# A nanobody against an immunoglobulin V-set domain

Target, an immunoglobulin V-set domain-containing protein from Catarrhini: MGPLSASLLIFWNSPTTAQVTIEAQPTKVSEGKDVLLLVHNLPKNIAGYIWYKGQIMDLQHYITAYTTDTEMILFGPAYSGRETVYSNASLLIQSVTKNDTGSYTIQIIKRGHRTEGVTGHYTLY

Starting nanobody: EVQLVESGGGLVQAGGSLRLSCAASGFTFSDSNFGWYRQAPGKQRVVVASIENSGKTAYPDSVKGRFTISRDNAKNTVYLQMNSLKPEDTAVYYCAKLYEDPLRDPHWGQGTQVTVSS

Predicted complex (target, then binder):
């Protein structure tokens, strides 16, 4: 396993300048049902989104990512097979289990400013 | 120079199987992560399997249980075993070398056509 790239390390440690809000639909979800995490107040000029399990933007805990220029979805180490990220940043989690509870973090990367980002947090119960 | 060359595509009847291969060169294979992606006409290119350098795999539920990604570090080759094929699996399949930065563009192969007839 090679080390993280220098650009990833800079990005990982960069301070965030703003936050977005995350709304769950439904607001409360039962085990076995789907939940959609909607993201409000998206900034302009977005390069991509990274969704993480937990409060820390640790690449070992990223679930999935979306890149706007290529419109690609990538799977991260925390991907369970049941998550889908959309172009509007929302995250669908299908057939929720107890393992899906806990914090979720989105990191939104703006074009030309990989060291700056916009974040949002949500805790699924 | 990073090169990925896919092979093994073709025409197959529904319910059949195919094994795709991706021969890699120009980088340290054993340190790299890979994915198989597919693109149907008029659709976005979507991931159907990923494999980490550790051997850990991931699949969307739409193919889980039917598709298996594997790697052979001695042959610098990534495979996709596709079983119980459906017409909906018809697409061009691409091998991709993935980077640790998820927003860094992958290196793509040329693609290989898979056509599943009913």
């Amino acid at each position: 396993m090679g080390p993280l790239s220098a650009s990833l390390l800079i990005f990982w440690n960069s301070p965030t300048t703003a936050q977005v809000t995350i709304e769950a639909q439904p607001t409360k979800v039962s085990e076995g049902k789907d939940v959609l995490l909607l993201v409000h107040n998206l900034p302009k000029n977005i390069a991509g989104y990274i969704w993480y399990k937990g409060q820390i933007m640790d690449l070992q805990h990223y679930i999935t990512a979306y890149t706007t220029d290529t419109e690609m979805i990538l799977f991260g180490p925390a991907y369970s097979g049941r998550e889908t990220v959309y172009s509007n940043a929302s995250l669908l989690i299908q057939s929720v289990t107890k393992n899906d509870t806990g914090s979720y973090t989105i990191q939104i990367i703006k074009r030309g400013h990989r060291t700056e980002g916009v974040t949002g947090h949500y805790t699924l119960y | 120079e990073v090169q990925l060359v896919e092979s093994g595509g073709g025409l197959v009847q529904a319910g059949g199987s195919l094994r795709l291969s991706c021969a890699a060169s120009g980088f340290t294979f054993s340190d790299s992560n890979f994915g198989w992606y597919r693109q149907a006409p008029g659709k976005q290119r979507v991931v159907v399997a990923s494999i980490e350098n550790s051997g850990k795999t991931a699949y969307p539920d739409s193919v889980k249980g039917r598709f298996t990604i594997s790697r052979d570090n001695a042959k610098n080759t990534v495979y996709l075993q596709m079983n119980s094929l459906k017409p909906e699996d018809t697409a061009v399949y691409y091998c991709a070398k993935l980077y640790e930065d998820p927003l860094r563009d992958p290196h793509w192969g040329q693609g290989t056509q898979v056509t599943v007839s009913s």

The site is a face of the target built largely of strands, which carry Ile50, Ile109 and the stretch from Glu71 to Phe75. Leu59 sits in a helix, while Tyr62, Pro77 and Tyr79 lie in loops. Numbering is sequential along each chain and follows no antibody scheme.

All structures and binding outcomes here are computed predictions, with nothing measured in the laboratory.

## CDR2 and CDR3

Q: The starting nanobody has no reliably modelled position on the target, so its contacts are unknown. Is changing Ala58 to Leu and Tyr59 to Ser in CDR2, with Glu100 to Leu in CDR3, expected to increase affinity?

A: Yes, a large increase is expected, and this candidate becomes the running best. Leu58 lies against target Phe75 and Tyr79, Ser59 grazes those two and Gly81, and Leu100 meets target Leu59. The leucines plausibly suit these greasy surfaces, but no single change can take the credit.

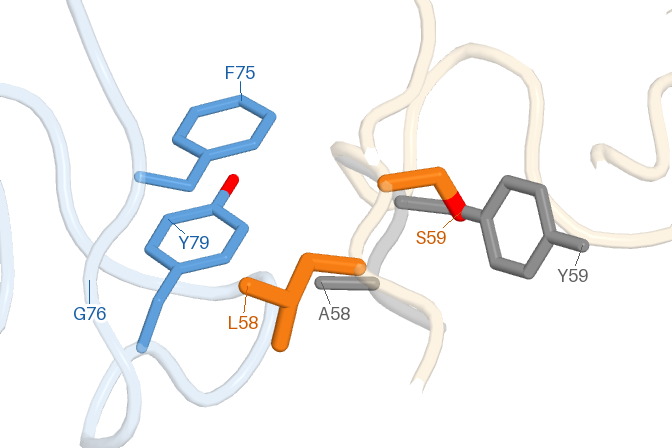
Ala58 to Leu and Tyr59 to Ser near target Phe75, Gly76 and Tyr79, with old side chains gray, new ones orange and target residues blue. Throughout, dashed lines are the polar contacts of just the one model drawn; the text follows the consensus of the predictions, so the two can differ.

Q: Pro102 in CDR3 nestles among target Ile50, Leu59, Tyr62, Ala65 and Leu74. How would you characterise the effect of Pro102 to Val?

A: Very unfavourable: predicted binding suffers badly, and proline stays. The candidate cannot be placed with confidence. Valine is also hydrophobic, so proline's ring shape and its restraint on the backbone probably matter.

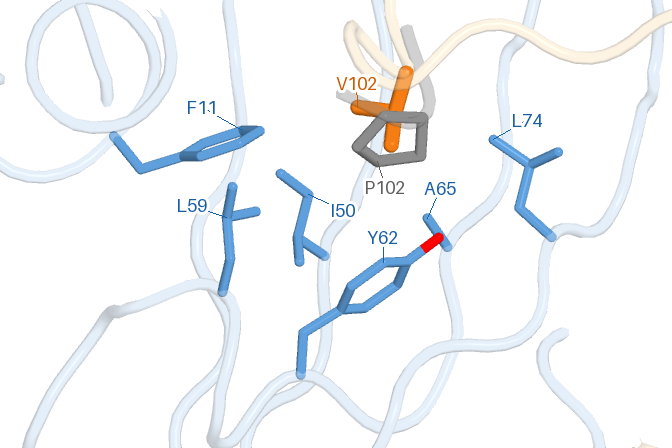
Pro102 to Val among target Ile50, Leu59, Tyr62, Ala65 and Leu74.

Q: Leu98 in CDR3 only brushes target Leu74. Does Leu98 to Tyr do anything to binding?

A: Yes, it weakens predicted binding and is dropped. Tyrosine does press against target Leu74, so closer contact is not enough. Its bulk may disturb the base of the loop.

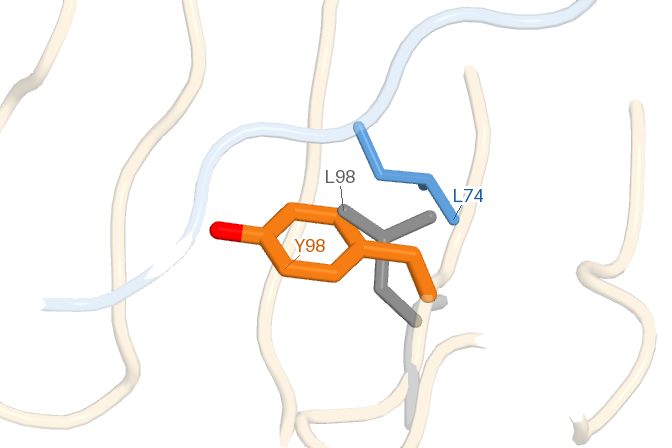
Leu98 to Tyr beside target Leu74.

Q: Leu100 in CDR3 rests on target Leu59. Is binding lower or higher after Leu100 to His?

A: Lower, by prediction, so leucine remains. Histidine hardly reaches target Leu59, and its polar ring is probably a poorer match for this nonpolar patch.

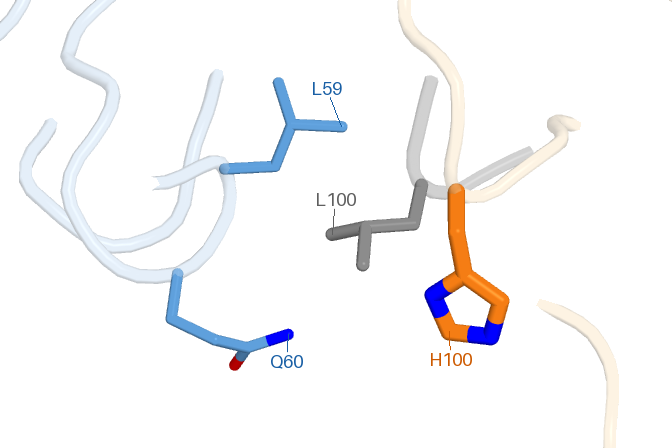
Leu100 to His near target Leu59 and Gln60.

Q: Thr57 in CDR2 makes no lasting contact with the target. Could Thr57 to Ala boost affinity?

A: Yes, a boost is predicted, and Ala57 joins the running best. Alanine makes no lasting contact either, and neighbouring Leu58 loses its packing against target Tyr79. The contacts do not explain the gain.

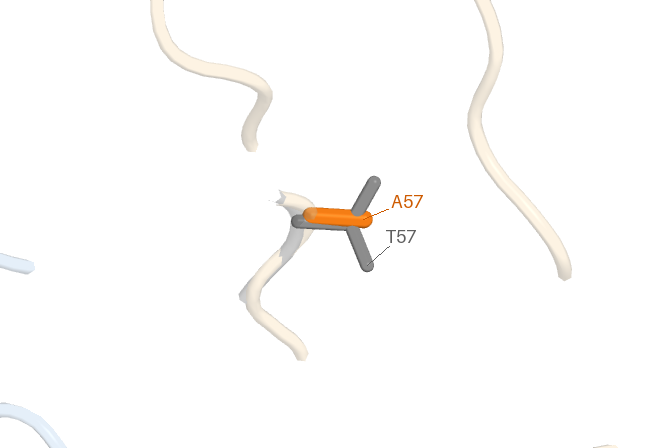
Thr57 to Ala, with no target residue close enough to draw.

Q: Leu58 in CDR2 sits against target Phe75, while Leu98 and Asp101 in CDR3 skim target Leu74 and Leu59, respectively. In which direction do Leu58 to Tyr, Leu98 to Tyr and Asp101 to Ile push binding?

A: Steeply downward in the prediction, and none is kept. No dependable binding position emerges. Tyr98 is unfavourable alone, but the blame here cannot be divided.

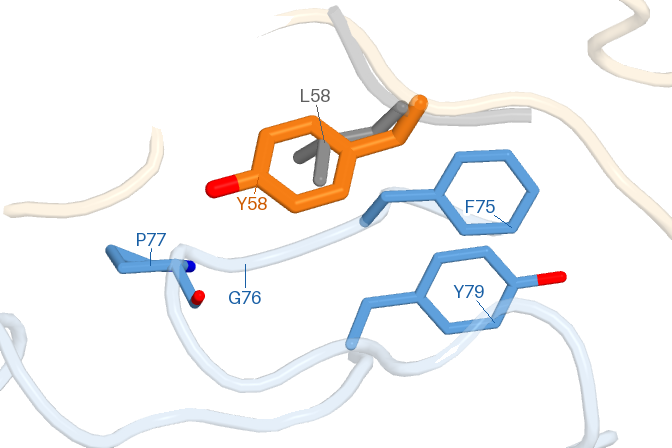
Leu58 to Tyr, overlaid on the earlier design's pose, near target Phe75, Pro77 and Tyr79.

## Along CDR3

Q: Asp101 makes only glancing contact with target Leu59. Is Asp101 to Arg expected to increase affinity?

A: No; a large decrease is expected, and aspartate stays. Arg101, Leu100 and Leu103 gain packing against target Leu59, Tyr62 and Thr67, respectively. However, binder Gln44, Val47 and Pro102 lose theirs against target Glu71, Ile73 and Ile50, and binder Asp105 comes close to target Asp69. The interface seems to shift, giving up useful contacts and bringing two negative charges together.

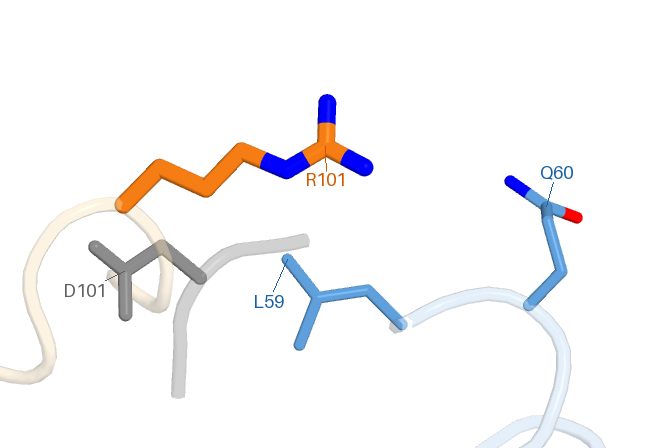
Asp101 to Arg near target Leu59 and Gln60.

Q: Further along the loop, Pro106 leans on target Met72. What is the effect of Pro106 to Asn?

A: Unfavourable: modelled binding suffers, and the change is discarded. Asparagine merely grazes target Met72 and Leu74, and binder Gln44 loses its packing against target Glu71. A polar, more flexible residue probably covers methionine less well.

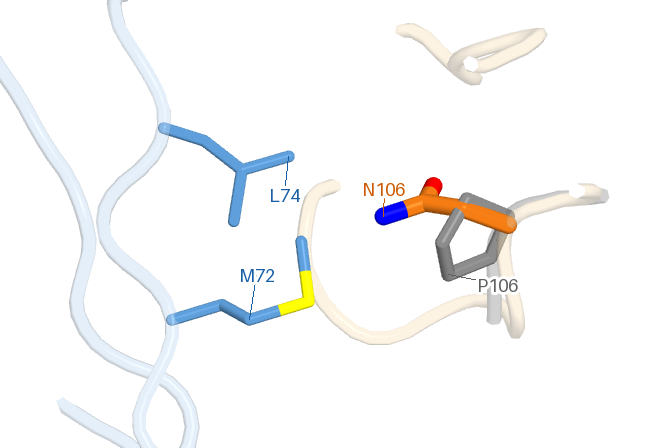
Pro106 to Asn beside target Met72 and Leu74.

## The surface from target Leu59 to Gly81

Q: In CDR2, Leu58 contacts target Phe75, and Ser59 brushes target Phe75, Tyr79 and Gly81. In CDR3, Leu100 contacts target Leu59. Do Leu58 to Gly, Ser59 to Tyr and Leu100 to Gly alter binding at all?

A: Yes, they are predicted to weaken it greatly, so the running best stands. The candidate has no trustworthy placement. Glycine removes hydrophobic surface and loosens loops, a likely cost, though the restored tyrosine may contribute.

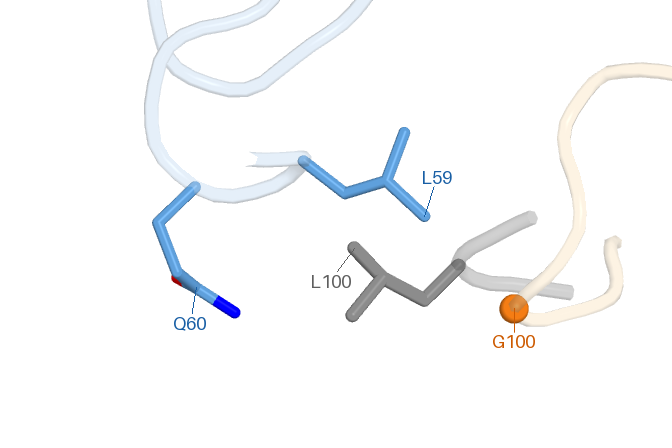
Leu100 to Gly, overlaid on the earlier design's pose, near target Leu59 and Gln60.

Q: Ser59 and Leu100 have those same contacts, and Pro102 fits against target Ile50, Tyr62, Ala65 and Leu74. Is binding lower or higher after Ser59 to Met, Leu100 to Tyr and Pro102 to Gln?

A: Far lower, as computed, and all three are dropped. The binding position is again uncertain. Losing proline might be enough, as the valine candidate suggests, but the effects are not separated here.

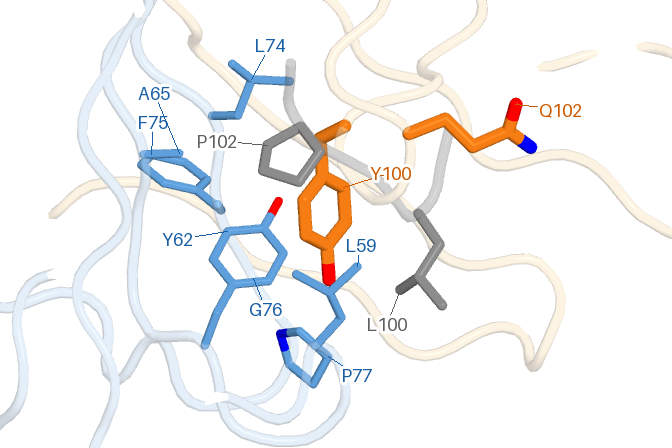
Leu100 to Tyr and Pro102 to Gln, overlaid on the earlier design's pose, near target Leu59, Tyr62, Ala65 and Leu74.

Q: Glu52 in CDR2 lightly touches target Gly76 and Pro77. Could Glu52 to Leu boost binding?

A: Yes, predicted binding improves, and Leu52 is carried forward. It settles onto target Pro77, while binder Asp101 gains a salt bridge to target Arg114. Leucine probably suits proline's nonpolar ring better than a carboxylate, which is costly to shield from water.

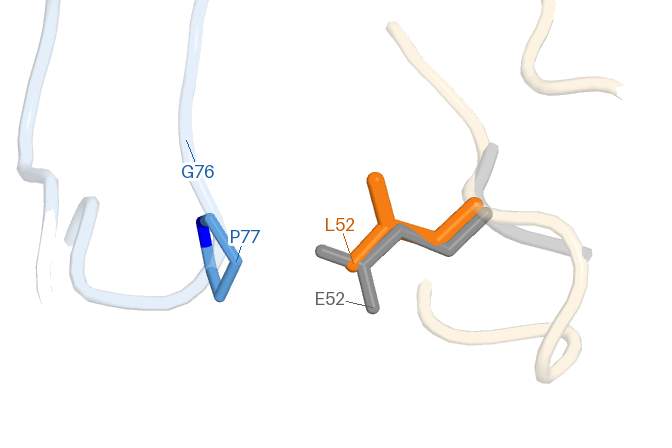
Glu52 to Leu beside target Gly76 and Pro77.

Q: Next door in CDR2, Asn53 has no consistent partner on the target. In which direction does Asn53 to Ser push binding?

A: Nowhere; predicted binding stays about level, and the running best keeps asparagine. Serine finds no steady partner either, suggesting that either small polar residue is tolerated.

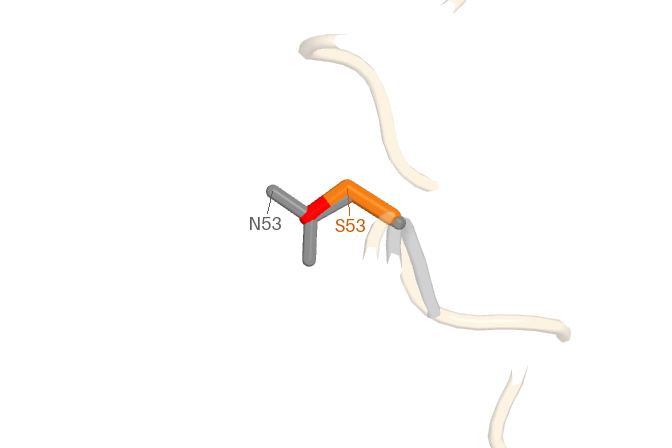
Asn53 to Ser, with no target residue close enough to draw.

Q: Ser59 in CDR2 still skims target Phe75, Tyr79 and Gly81. Is Ser59 to Gly expected to increase affinity?

A: No; a decrease is expected, and serine remains. Glycine keeps the same faint contacts, but the salt bridge from binder Asp101 to target Arg114 disappears. Extra backbone freedom may alter how the nanobody sits, though the local contacts offer no explanation.

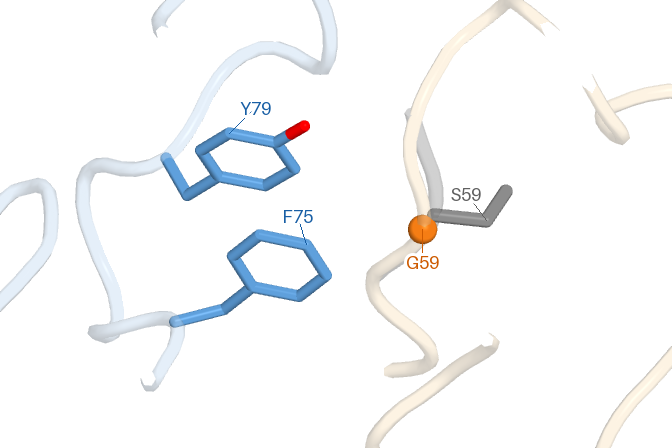
Ser59 to Gly near target Phe75 and Tyr79.

## CDR3 and the target's strands

Q: Leu100 lies against target Leu59 and Pro77, Asp101 pairs with target Arg114, and Leu103 rests on target Ile109 and Arg114. How would you characterise Leu100 to His, Asp101 to Tyr and Leu103 to Tyr together?

A: Unfavourable: computed binding suffers, and the candidate is set aside. Tyr101 meets target Leu59 in place of the salt bridge, while His100 and Tyr103 hold no steady contact. Lost packing and lost charge pairing may both matter, although only His100 has been tried alone.

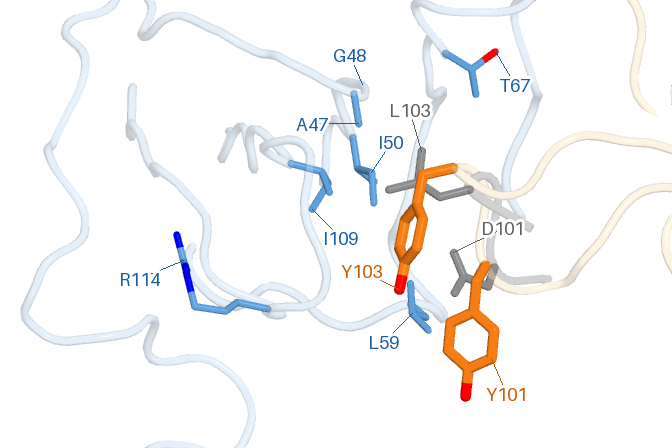
Leu103 to Tyr and Asp101 to Tyr near target Ile50, Leu59, Ile109 and Arg114.

Q: Leu98 now just reaches target Met72 and Leu74. Does Leu98 to Val do anything to binding?

A: Yes, it strengthens predicted binding, and Val98 is kept. Valine fits against target Leu74. Binder Leu100 trades packing against target Leu59 for packing and a backbone hydrogen bond with target Tyr62. Binder Pro102 gains target Ile109 while losing its packing with Tyr62 and Ala65. Since tyrosine at 98 also meets target Leu74 yet fares worse, the benefit probably comes from how compact, branched valine seats the loop.

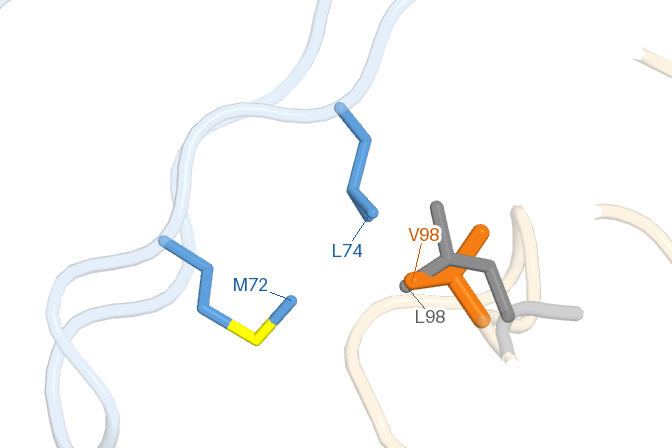
Leu98 to Val near target Met72 and Leu74, with the old binder overlaid on the new pose.

## The whole interface

The best design overall carries Glu52 to Leu, Thr57 to Ala, Ala58 to Leu, Tyr59 to Ser, Leu98 to Val and Glu100 to Leu. It is predicted to bind far better than the start, with a confidently modelled interface.

Its sequence: EVQLVESGGGLVQAGGSLRLSCAASGFTFSDSNFGWYRQAPGKQRVVVASILNSGKALSPDSVKGRFTISRDNAKNTVYLQMNSLKPEDTAVYYCAKVYLDPLRDPHWGQGTQVTVSS

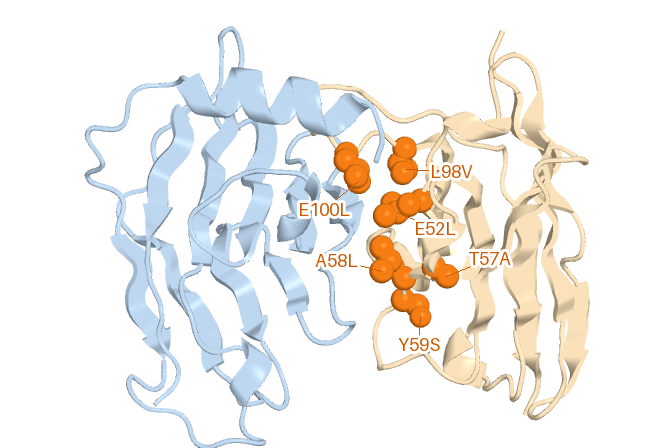
The final complex, with the target pale blue, the binder pale orange and side chains that differ from the start as orange spheres.

What does this target want? The predictions favour hydrophobic cover for its strands, partly from the binder's framework. Tyr37 and Trp108 cover target Met72, Val47 meets target Ile73 and Phe75, and Pro60 joins CDR2's Ser50 against that same Phe75. Hydrogen bonds link binder Gln44 to target Glu71, and binder Tyr37, Lys56 and Asp61 to the target backbone at Ile73, Pro77 and Gly81, respectively.

In CDR2, they favour leucine at 52 for target Pro77 and leucine at 58 for target Phe75 and Tyr79, though 58 is never changed alone. Alanine at 57 and serine at 59 are preferred despite little or no contact.

In CDR3, they favour aliphatic side chains and prolines: Val98 on target Leu74, Leu100 on target Tyr62, Pro102 on target Ile50, Thr67 and Ile109, Leu103 on target Ile109, and Pro106 on target Thr70 and Met72.

They argue against replacing either CDR3 proline, and against glycine at 59, tyrosine at 98, histidine at 100 or arginine at 101. On this surface, a larger side chain can add contact and still lower predicted binding.